User: A tryptophan flanked by glutamates marks this site on a NUDIX hydrolase from Bacillales. What does a 79-residue minibinder need there?

Target: MFVWEGSAAVCVNDHRQLLMVLQGTPEEPKRWSVPSGGKKPGETLQECCVREVWEETGFVARIRREMWVKRMKSNDAQITVHYFETEIIGGHPRLHDPDGLIHEVAWISPEALEHLELSFPEDRDPLLSVLRSRRSP

Starting binder: MEMTPEEREAYEEFMYSYRGYSLTKDKLIERMIFARVFPDEREEYEKAVEMLEKYLEKVTERFKQKEKEYKEKMKELRQ

Predicted structure:
């Protein structure tokens, strides 16, 4: 039984835009997702979330609250992803990763999110719901 | 603690090499497990694992070299 547990950051700015990354190896299709990744031994899920934001975007984040949990499974594996509302408190974006995994860091509008090719298409509706529930500035 | 510009540059190069190594390792494990959970994408994830194994070798070597350079630079500067 293989078990994978990770965190994903839901970070929305004052313009109702979602922090996302375009990722993939040079030869695979590039797709968008929120910053996310697997928990390391000894790490809390909150620490994992903050680390993944930094690793994938260069931003420093603070956890606000847990939002929801996504679970997926097969006969021999289980994936659990904890989604946290986050706030950017520092750092700066790094647009070109010399390792070739992260190709773009961007703030994505609800309109763009409706049409982006996502790594995890099942995230589209929950993420749109978050963006649409925010007050307009 | 305030770093000189030279110290900060060395630290940042080391940290970005670690960032690349750590991210590649995590994404490799992720793809290996996701291949078992998402049958419609299994072939895509298995191909990604092969690509990520190649990148892991590269970024591991870079990280080890940058770690060595950083430690040598800090020893130099603290003398």
């Amino acid at each position: 039984m293989f078990v994978w547990e990770g965190s994903a950051a839901v970070c929305v700015n004052d313009h109702r835009q979602l922090l996302m990354v375009l990722q993939g190896t040079p030869e695979e299709p590039k797709r968008w997702s929120v910053p996310s990744g697997g928990k390391k031994p000894g790490e809390t899920l909150q620490e994992c979330c903050v680390r993944e934001v930094w690793e994938e975007t260069g931003f420093v984040a603070r956890i606000r609250r847990e939002m929801w949990v996504k679970r997926m499974k097969s006969n021999d594996a289980q994936i659990t992803v904890h989604y946290f509302e986050t706030e950017i408190i520092g750092g700066h974006p790094r647009l070109h990763d010399p390792d070739g995994l992260i190709h773009e860091v961007a703030w994505i509008s609800p309109e763009a999110l409706e049409h982006l090719e996502l790594s995890f298409p099942e995230d589209r509706d929950p993420l749109l719901s978050v963006l649409r529930s925010r007050r307009s500035p | 603690m305030e770093m000189t510009p030279e110290e900060r540059e060395a630290y940042e190069e080391f940290m970005y090499s670690y960032r690349g190594y750590s991210l590649t390792k995590d994404k490799l494990i992720e793809r290996m497990i996701f291949a078992r959970v998402f049958p419609d994408e299994r072939e895509e994830y298995e191909k990604a694992v092969e690509m990520l194994e190649k990148y892991l070798e590269k970024v591991t070597e870079r990280f080890k070299q940058k770690e060595k350079e950083y430690k040598e630079k800090m020893k130099e500067l603290r003398q």

Expert: All structures here are computed, as is every verdict on stronger, weaker or unchanged binding; nothing is measured. Substituted residues are always the binder's, and the residues they touch are the target's.

User: Binder Ile33 rests against target Trp4. What does isoleucine 33 to valine do?

Expert: Predicted binding is about the same, so the start remains the working design. Valine keeps Trp4 and also meets Ile79, suggesting the extra methyl group is dispensable.

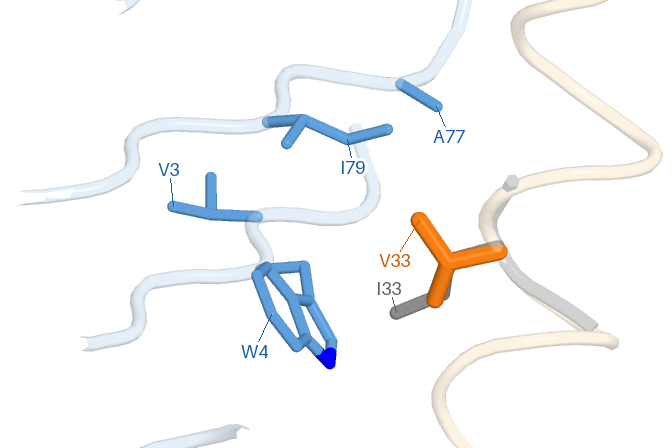
Isoleucine 33 to valine, with the old side chain gray, the new one orange, and target residues including Trp4 and Ile79 blue. The close-ups each come from a single predicted structure, whose polar contacts are dashed; the description keeps to bonds found in a majority of the models.

User: And valine 37 to alanine? Val37 touches Met72, Lys73, Ala77 and Ile79.

Expert: It makes a comparable predicted binder and is not kept. Alanine retains only Ile79, so the other contacts probably add little.

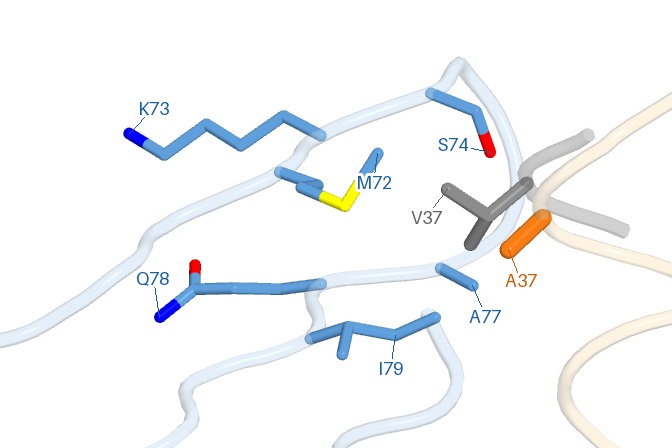
Valine 37 to alanine near target Met72, Ala77 and Ile79.

User: Arg19 lies against Trp54 and Glu55, hydrogen bonding to the latter's backbone. What about arginine 19 to glutamine with isoleucine 33 to leucine?

Expert: The pair is predicted to weaken binding. Gln19 bonds to both residues' backbones but stops packing against Trp54, while Leu33 adds Phe2 and Ile79. Losing arginine's long contact with the tryptophan may be the cost, though neither substitution is isolated.

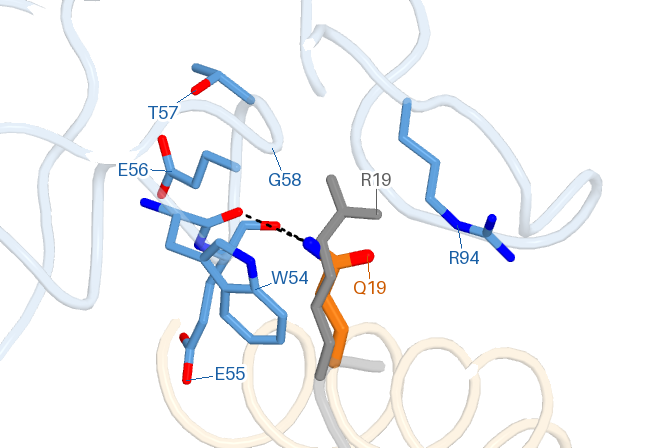
Arginine 19 to glutamine near target Trp54, Glu55 and Arg94.

User: Glu30 and Phe34 both touch Trp4, and Phe34 also meets Ile79 and Phe120. How do glutamate 30 to asparagine and phenylalanine 34 to isoleucine fare?

Expert: This design is a far poorer predicted binder. Both new residues touch only Phe120, and binder Asp26 loses its salt bridges. The target's hydrophobic patch is probably less well covered.

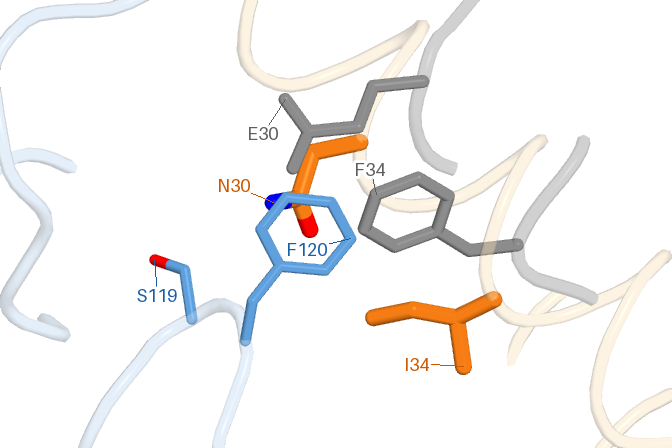
Phenylalanine 34 to isoleucine and glutamate 30 to asparagine near target Ser119 and Phe120, with the old binder overlaid on the new pose.

User: What of glutamate 30 to arginine with isoleucine 33 to arginine, both beside Trp4?

Expert: Predicted binding weakens. Arg30 keeps Trp4, Arg33 moves to Phe2, and the binder shifts, separating its Arg19 from Glu55. Two long, charged side chains may fit this aromatic surface badly.

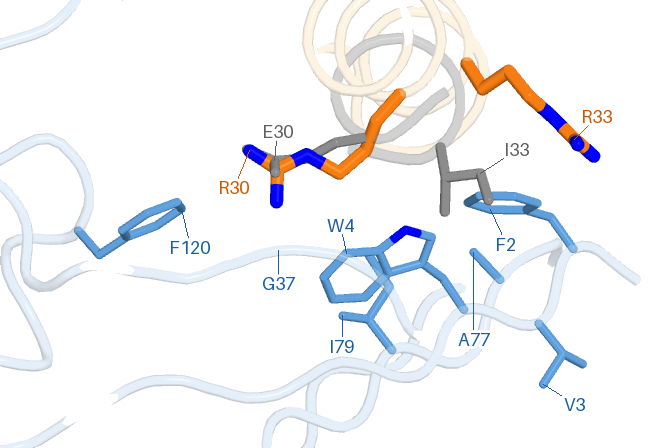
Glutamate 30 to arginine and isoleucine 33 to arginine near target Phe2, Trp4 and Phe120.

User: And phenylalanine 34 to tyrosine alone, among Trp4, Ile79 and Phe120?

Expert: That is predicted to weaken binding. Tyrosine keeps Ile79 and Phe120 but loses Trp4, as isoleucine does. The patch seems to prefer a ring without a polar hydroxyl.

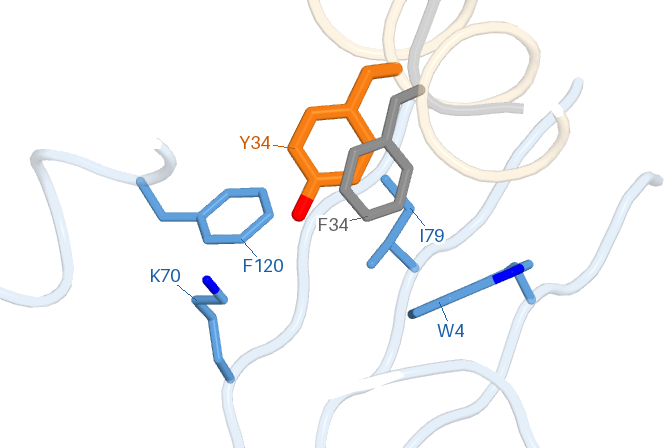
Phenylalanine 34 to tyrosine near target Trp4, Ile79 and Phe120.

User: Tyr18 grazes Lys40, and Ser22 hydrogen bonds to Lys40 and Glu55. What follows from tyrosine 18 to arginine and serine 22 to lysine?

Expert: A poorer predicted binder results. Neither new residue holds a stable contact, and gains at target Asp99 do not compensate. Target Lys40 may repel the added positive charges.

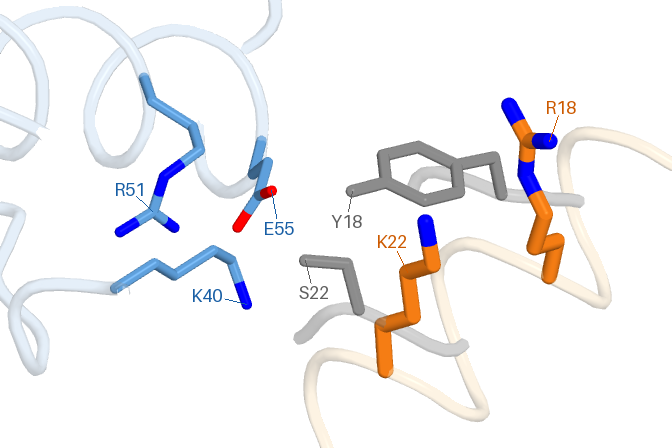
Serine 22 to lysine and tyrosine 18 to arginine near target Lys40, Arg51 and Glu55.

User: Leu23 sits against Glu56 and Ile102. How about leucine 23 to lysine, with arginine 19 to histidine beside Trp54 and Glu55?

Expert: Together they weaken predicted binding. Lys23 forms salt bridges with Glu52, Glu55 and Glu56, but His19 keeps only Trp54. The bridges may not repay the lost backbone bond and the cost of stripping water from charges.

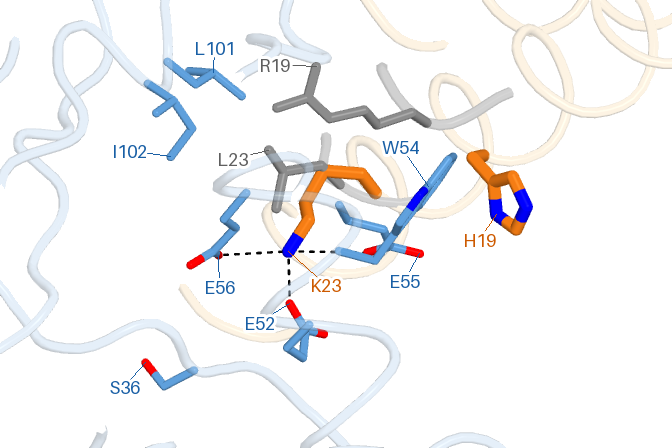
Leucine 23 to lysine and arginine 19 to histidine near target Glu52, Trp54, Glu55 and Glu56.

User: Tyr16 touches Arg94. Asp26 pairs with Lys40 and Arg51, close to Glu52 and Glu55. What do tyrosine 16 to phenylalanine and aspartate 26 to serine do?

Expert: They are predicted to strengthen binding, and both enter the working design. Phe16 adds Leu95, while Ser26 only brushes the glutamates. Relief of repulsion may outweigh the lost salt bridges, though either substitution could be responsible.

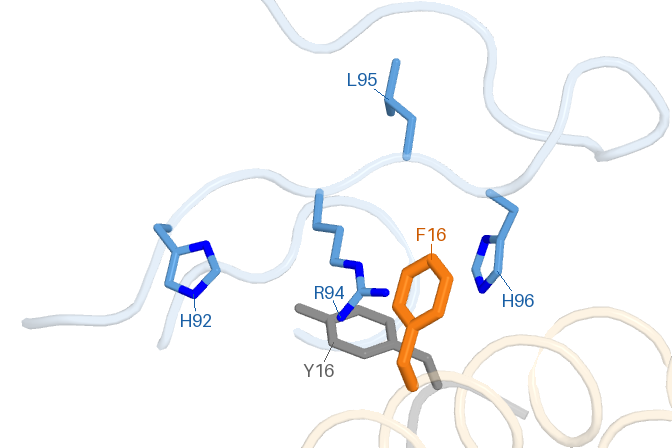
Tyrosine 16 to phenylalanine near target Arg94, Leu95 and His96.

User: Glu13 now pairs with Arg94, and Arg19 bonds to the backbones of Trp54, Glu55 and Arg94. What about glutamate 13 to aspartate with arginine 19 to lysine?

Expert: Predicted binding is much weaker. Asp13 loses the bridge, and Lys19 lies against Trp54 and Glu55 without those backbone bonds. Charges are preserved, so reach and arginine's multiple hydrogen bond donors probably matter.

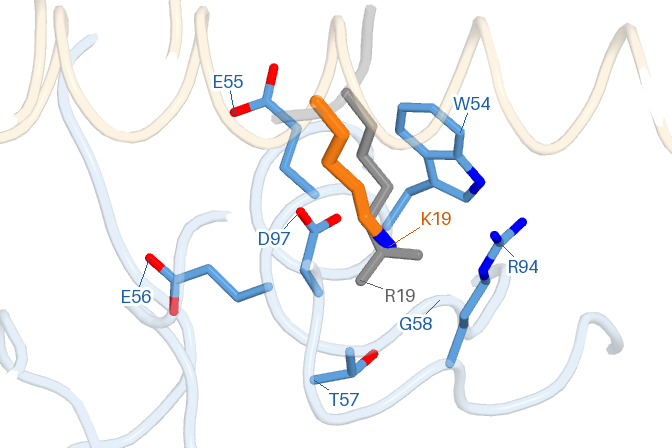
Arginine 19 to lysine near target Trp54, Glu55 and Arg94.

User: Leu23 now touches Glu55, Glu56 and Ile102, and binder Arg31 pairs with Glu28. How do leucine 23 to glutamine and arginine 31 to tyrosine compare?

Expert: They make a poorer predicted binder. Both new side chains merely skim the target, so lost packing, the lost salt bridge or both may explain it.

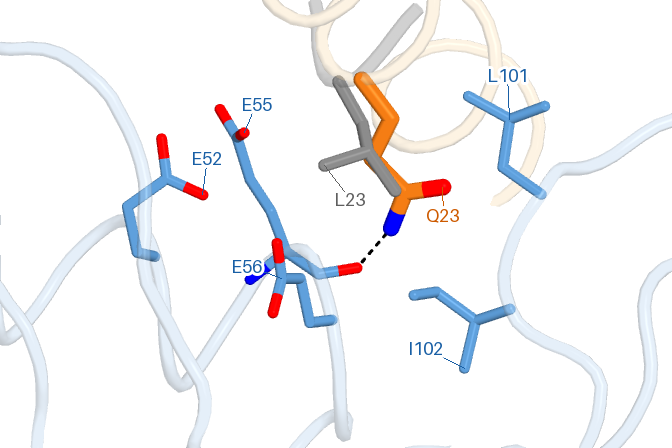
Leucine 23 to glutamine near target Glu55, Glu56, Leu101 and Ile102.

User: Ile33 now touches Trp4 and Ile79, and Met51 meets Pro26 and Glu27. What of isoleucine 33 to valine with methionine 51 to phenylalanine?

Expert: This is a better predicted binder and becomes the working design. Val33 adds Phe2, and Phe51 lies against Thr25 and Pro26. Valine alone changes little in the starting binder, which points tentatively to the rigid ring fitting this target loop.

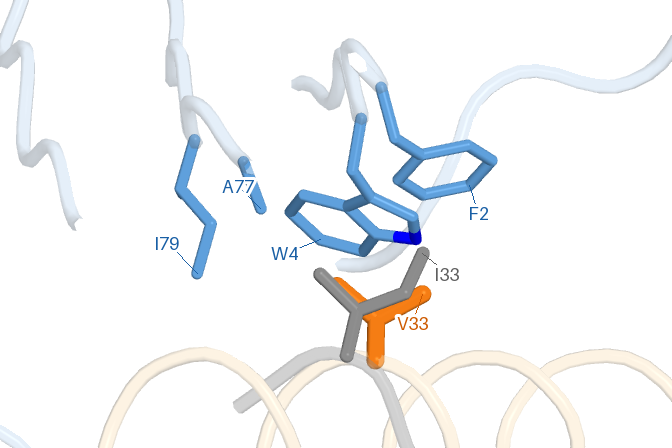
Isoleucine 33 to valine near target Phe2, Trp4 and Ile79.

User: Glu44 touches Pro29 and pairs with target Arg31 near Glu28, while Lys47 touches Glu27. And glutamate 44 to glutamine with lysine 47 to glutamate?

Expert: Predicted binding holds roughly level, and neither is kept. Gln44 sheds both a salt bridge and a repulsion, while Glu47 puts like charge beside Glu27. These effects may be small or cancel.

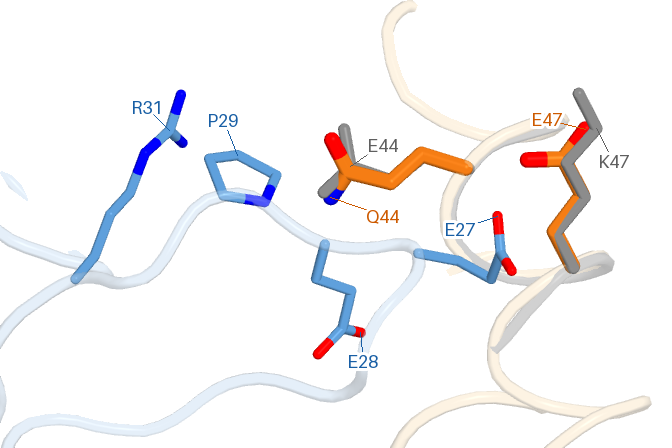
Glutamate 44 to glutamine and lysine 47 to glutamate near target Glu27, Glu28, Pro29 and Arg31.

User: Val37 now touches only Ile79. What about valine 37 to isoleucine with glutamate 44 to phenylalanine?

Expert: The design is a similar predicted binder and is set aside. Ile37 adds Met72, Lys73, Ala77 and Gln78, while Phe44 keeps only Pro29. As with alanine, the extent of contact at position 37 seems to matter little.

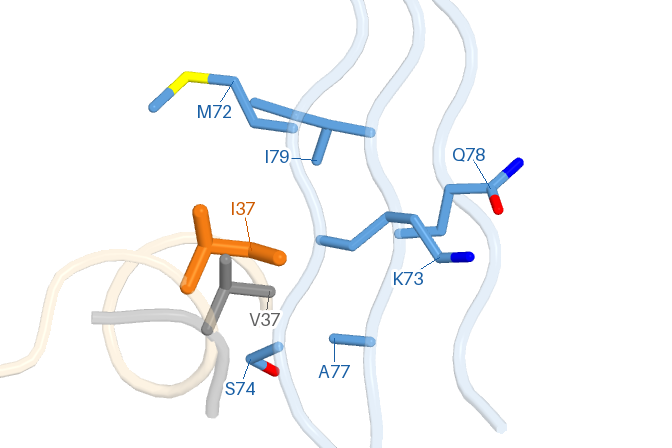
Valine 37 to isoleucine near target Met72, Lys73, Ala77 and Ile79.

User: What does serine 22 to threonine do, where serine bonds to Lys40 and Glu55?

Expert: It is predicted to strengthen binding and joins the working design. Thr22 gives up Lys40 but both bonds to and packs against Glu55. The binder backbone at Phe16 and Gly20 also gains bonds to His96, so the added methyl may seat the helix better.

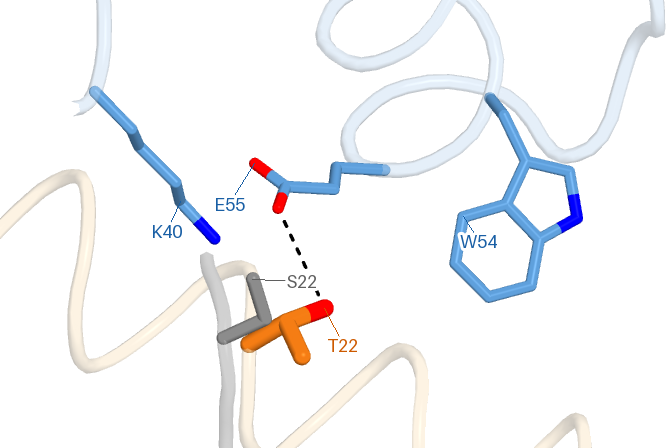
Serine 22 to threonine near target Lys40, Trp54 and Glu55.

User: Phe16 spans Arg94, Leu95 and His96, while Arg36 touches Phe2 and Asn75 and pairs with Asp76. How about phenylalanine 16 to leucine with arginine 36 to valine?

Expert: Binding is predicted to weaken. Leu16 loses Leu95 and the His96 backbone bond, and Val36 makes no lasting contact. Either loss could account for it.

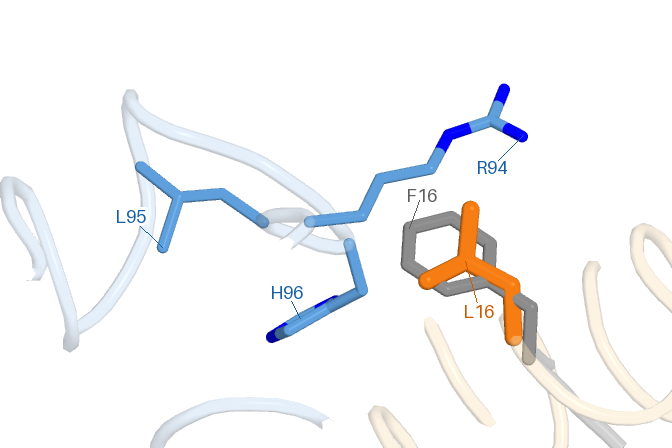
Phenylalanine 16 to leucine near target Arg94, Leu95 and His96.

User: And phenylalanine 16 to threonine on that same loop, with lysine 58 to histidine, where lysine grazes Asp97?

Expert: That gives a poorer predicted binder. Thr16 hydrogen bonds to Arg94 but loses Leu95, His58 finds no consistent partner, and binder Glu13 loses its salt bridge. Since Lys58 touches so little, the missing ring is the likelier cause.

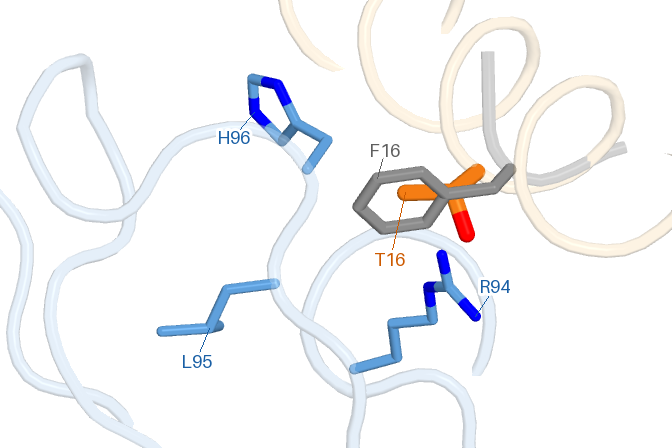
Phenylalanine 16 to threonine near target Arg94, Leu95 and His96.

User: Which design is best overall?

Expert: The working design with Phe16, Thr22, Ser26, Val33 and Phe51, a far better predicted binder than the start, with a confidently modelled interface: MEMTPEEREAYEEFMFSYRGYTLTKSKLIERMVFARVFPDEREEYEKAVEFLEKYLEKVTERFKQKEKEYKEKMKELRQ

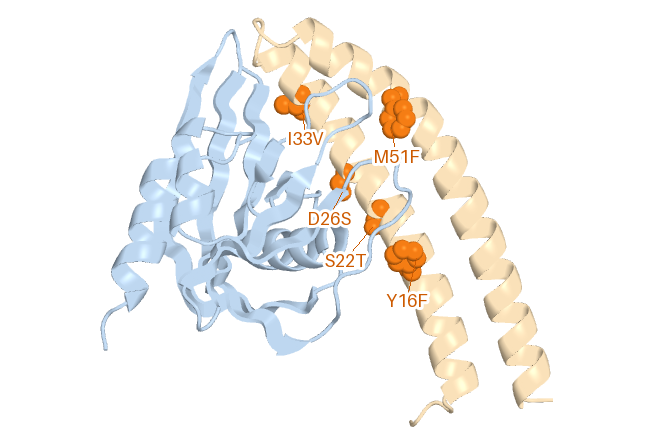
The final complex, with the target pale blue, the binder pale orange and the substituted side chains as orange spheres.

User: What does this target want from a binder?

Expert: The predictions favor a first helix that joins two patches. Around target Trp54, Glu55 and the Arg94 loop, they favor phenylalanine at binder position 16, arginine at 19 for backbone hydrogen bonds, threonine at 22, leucine at 23 and a small neutral residue at 26. At target Trp4 and Phe120, they favor phenylalanine at 34 beside valine or isoleucine at 33.

Salt bridges from binder Glu13, Arg31 and Arg36 appear worth keeping, as does Phe51 on the second helix, while positions 37, 44 and 47 look tolerant. Many of these preferences rest on paired substitutions and remain inferences. The predictions disfavor replacing Arg19, even with lysine, removing the ring at 16, adding a hydroxyl at 34, and introducing positive pairs at 18 and 22 or at 30 and 33.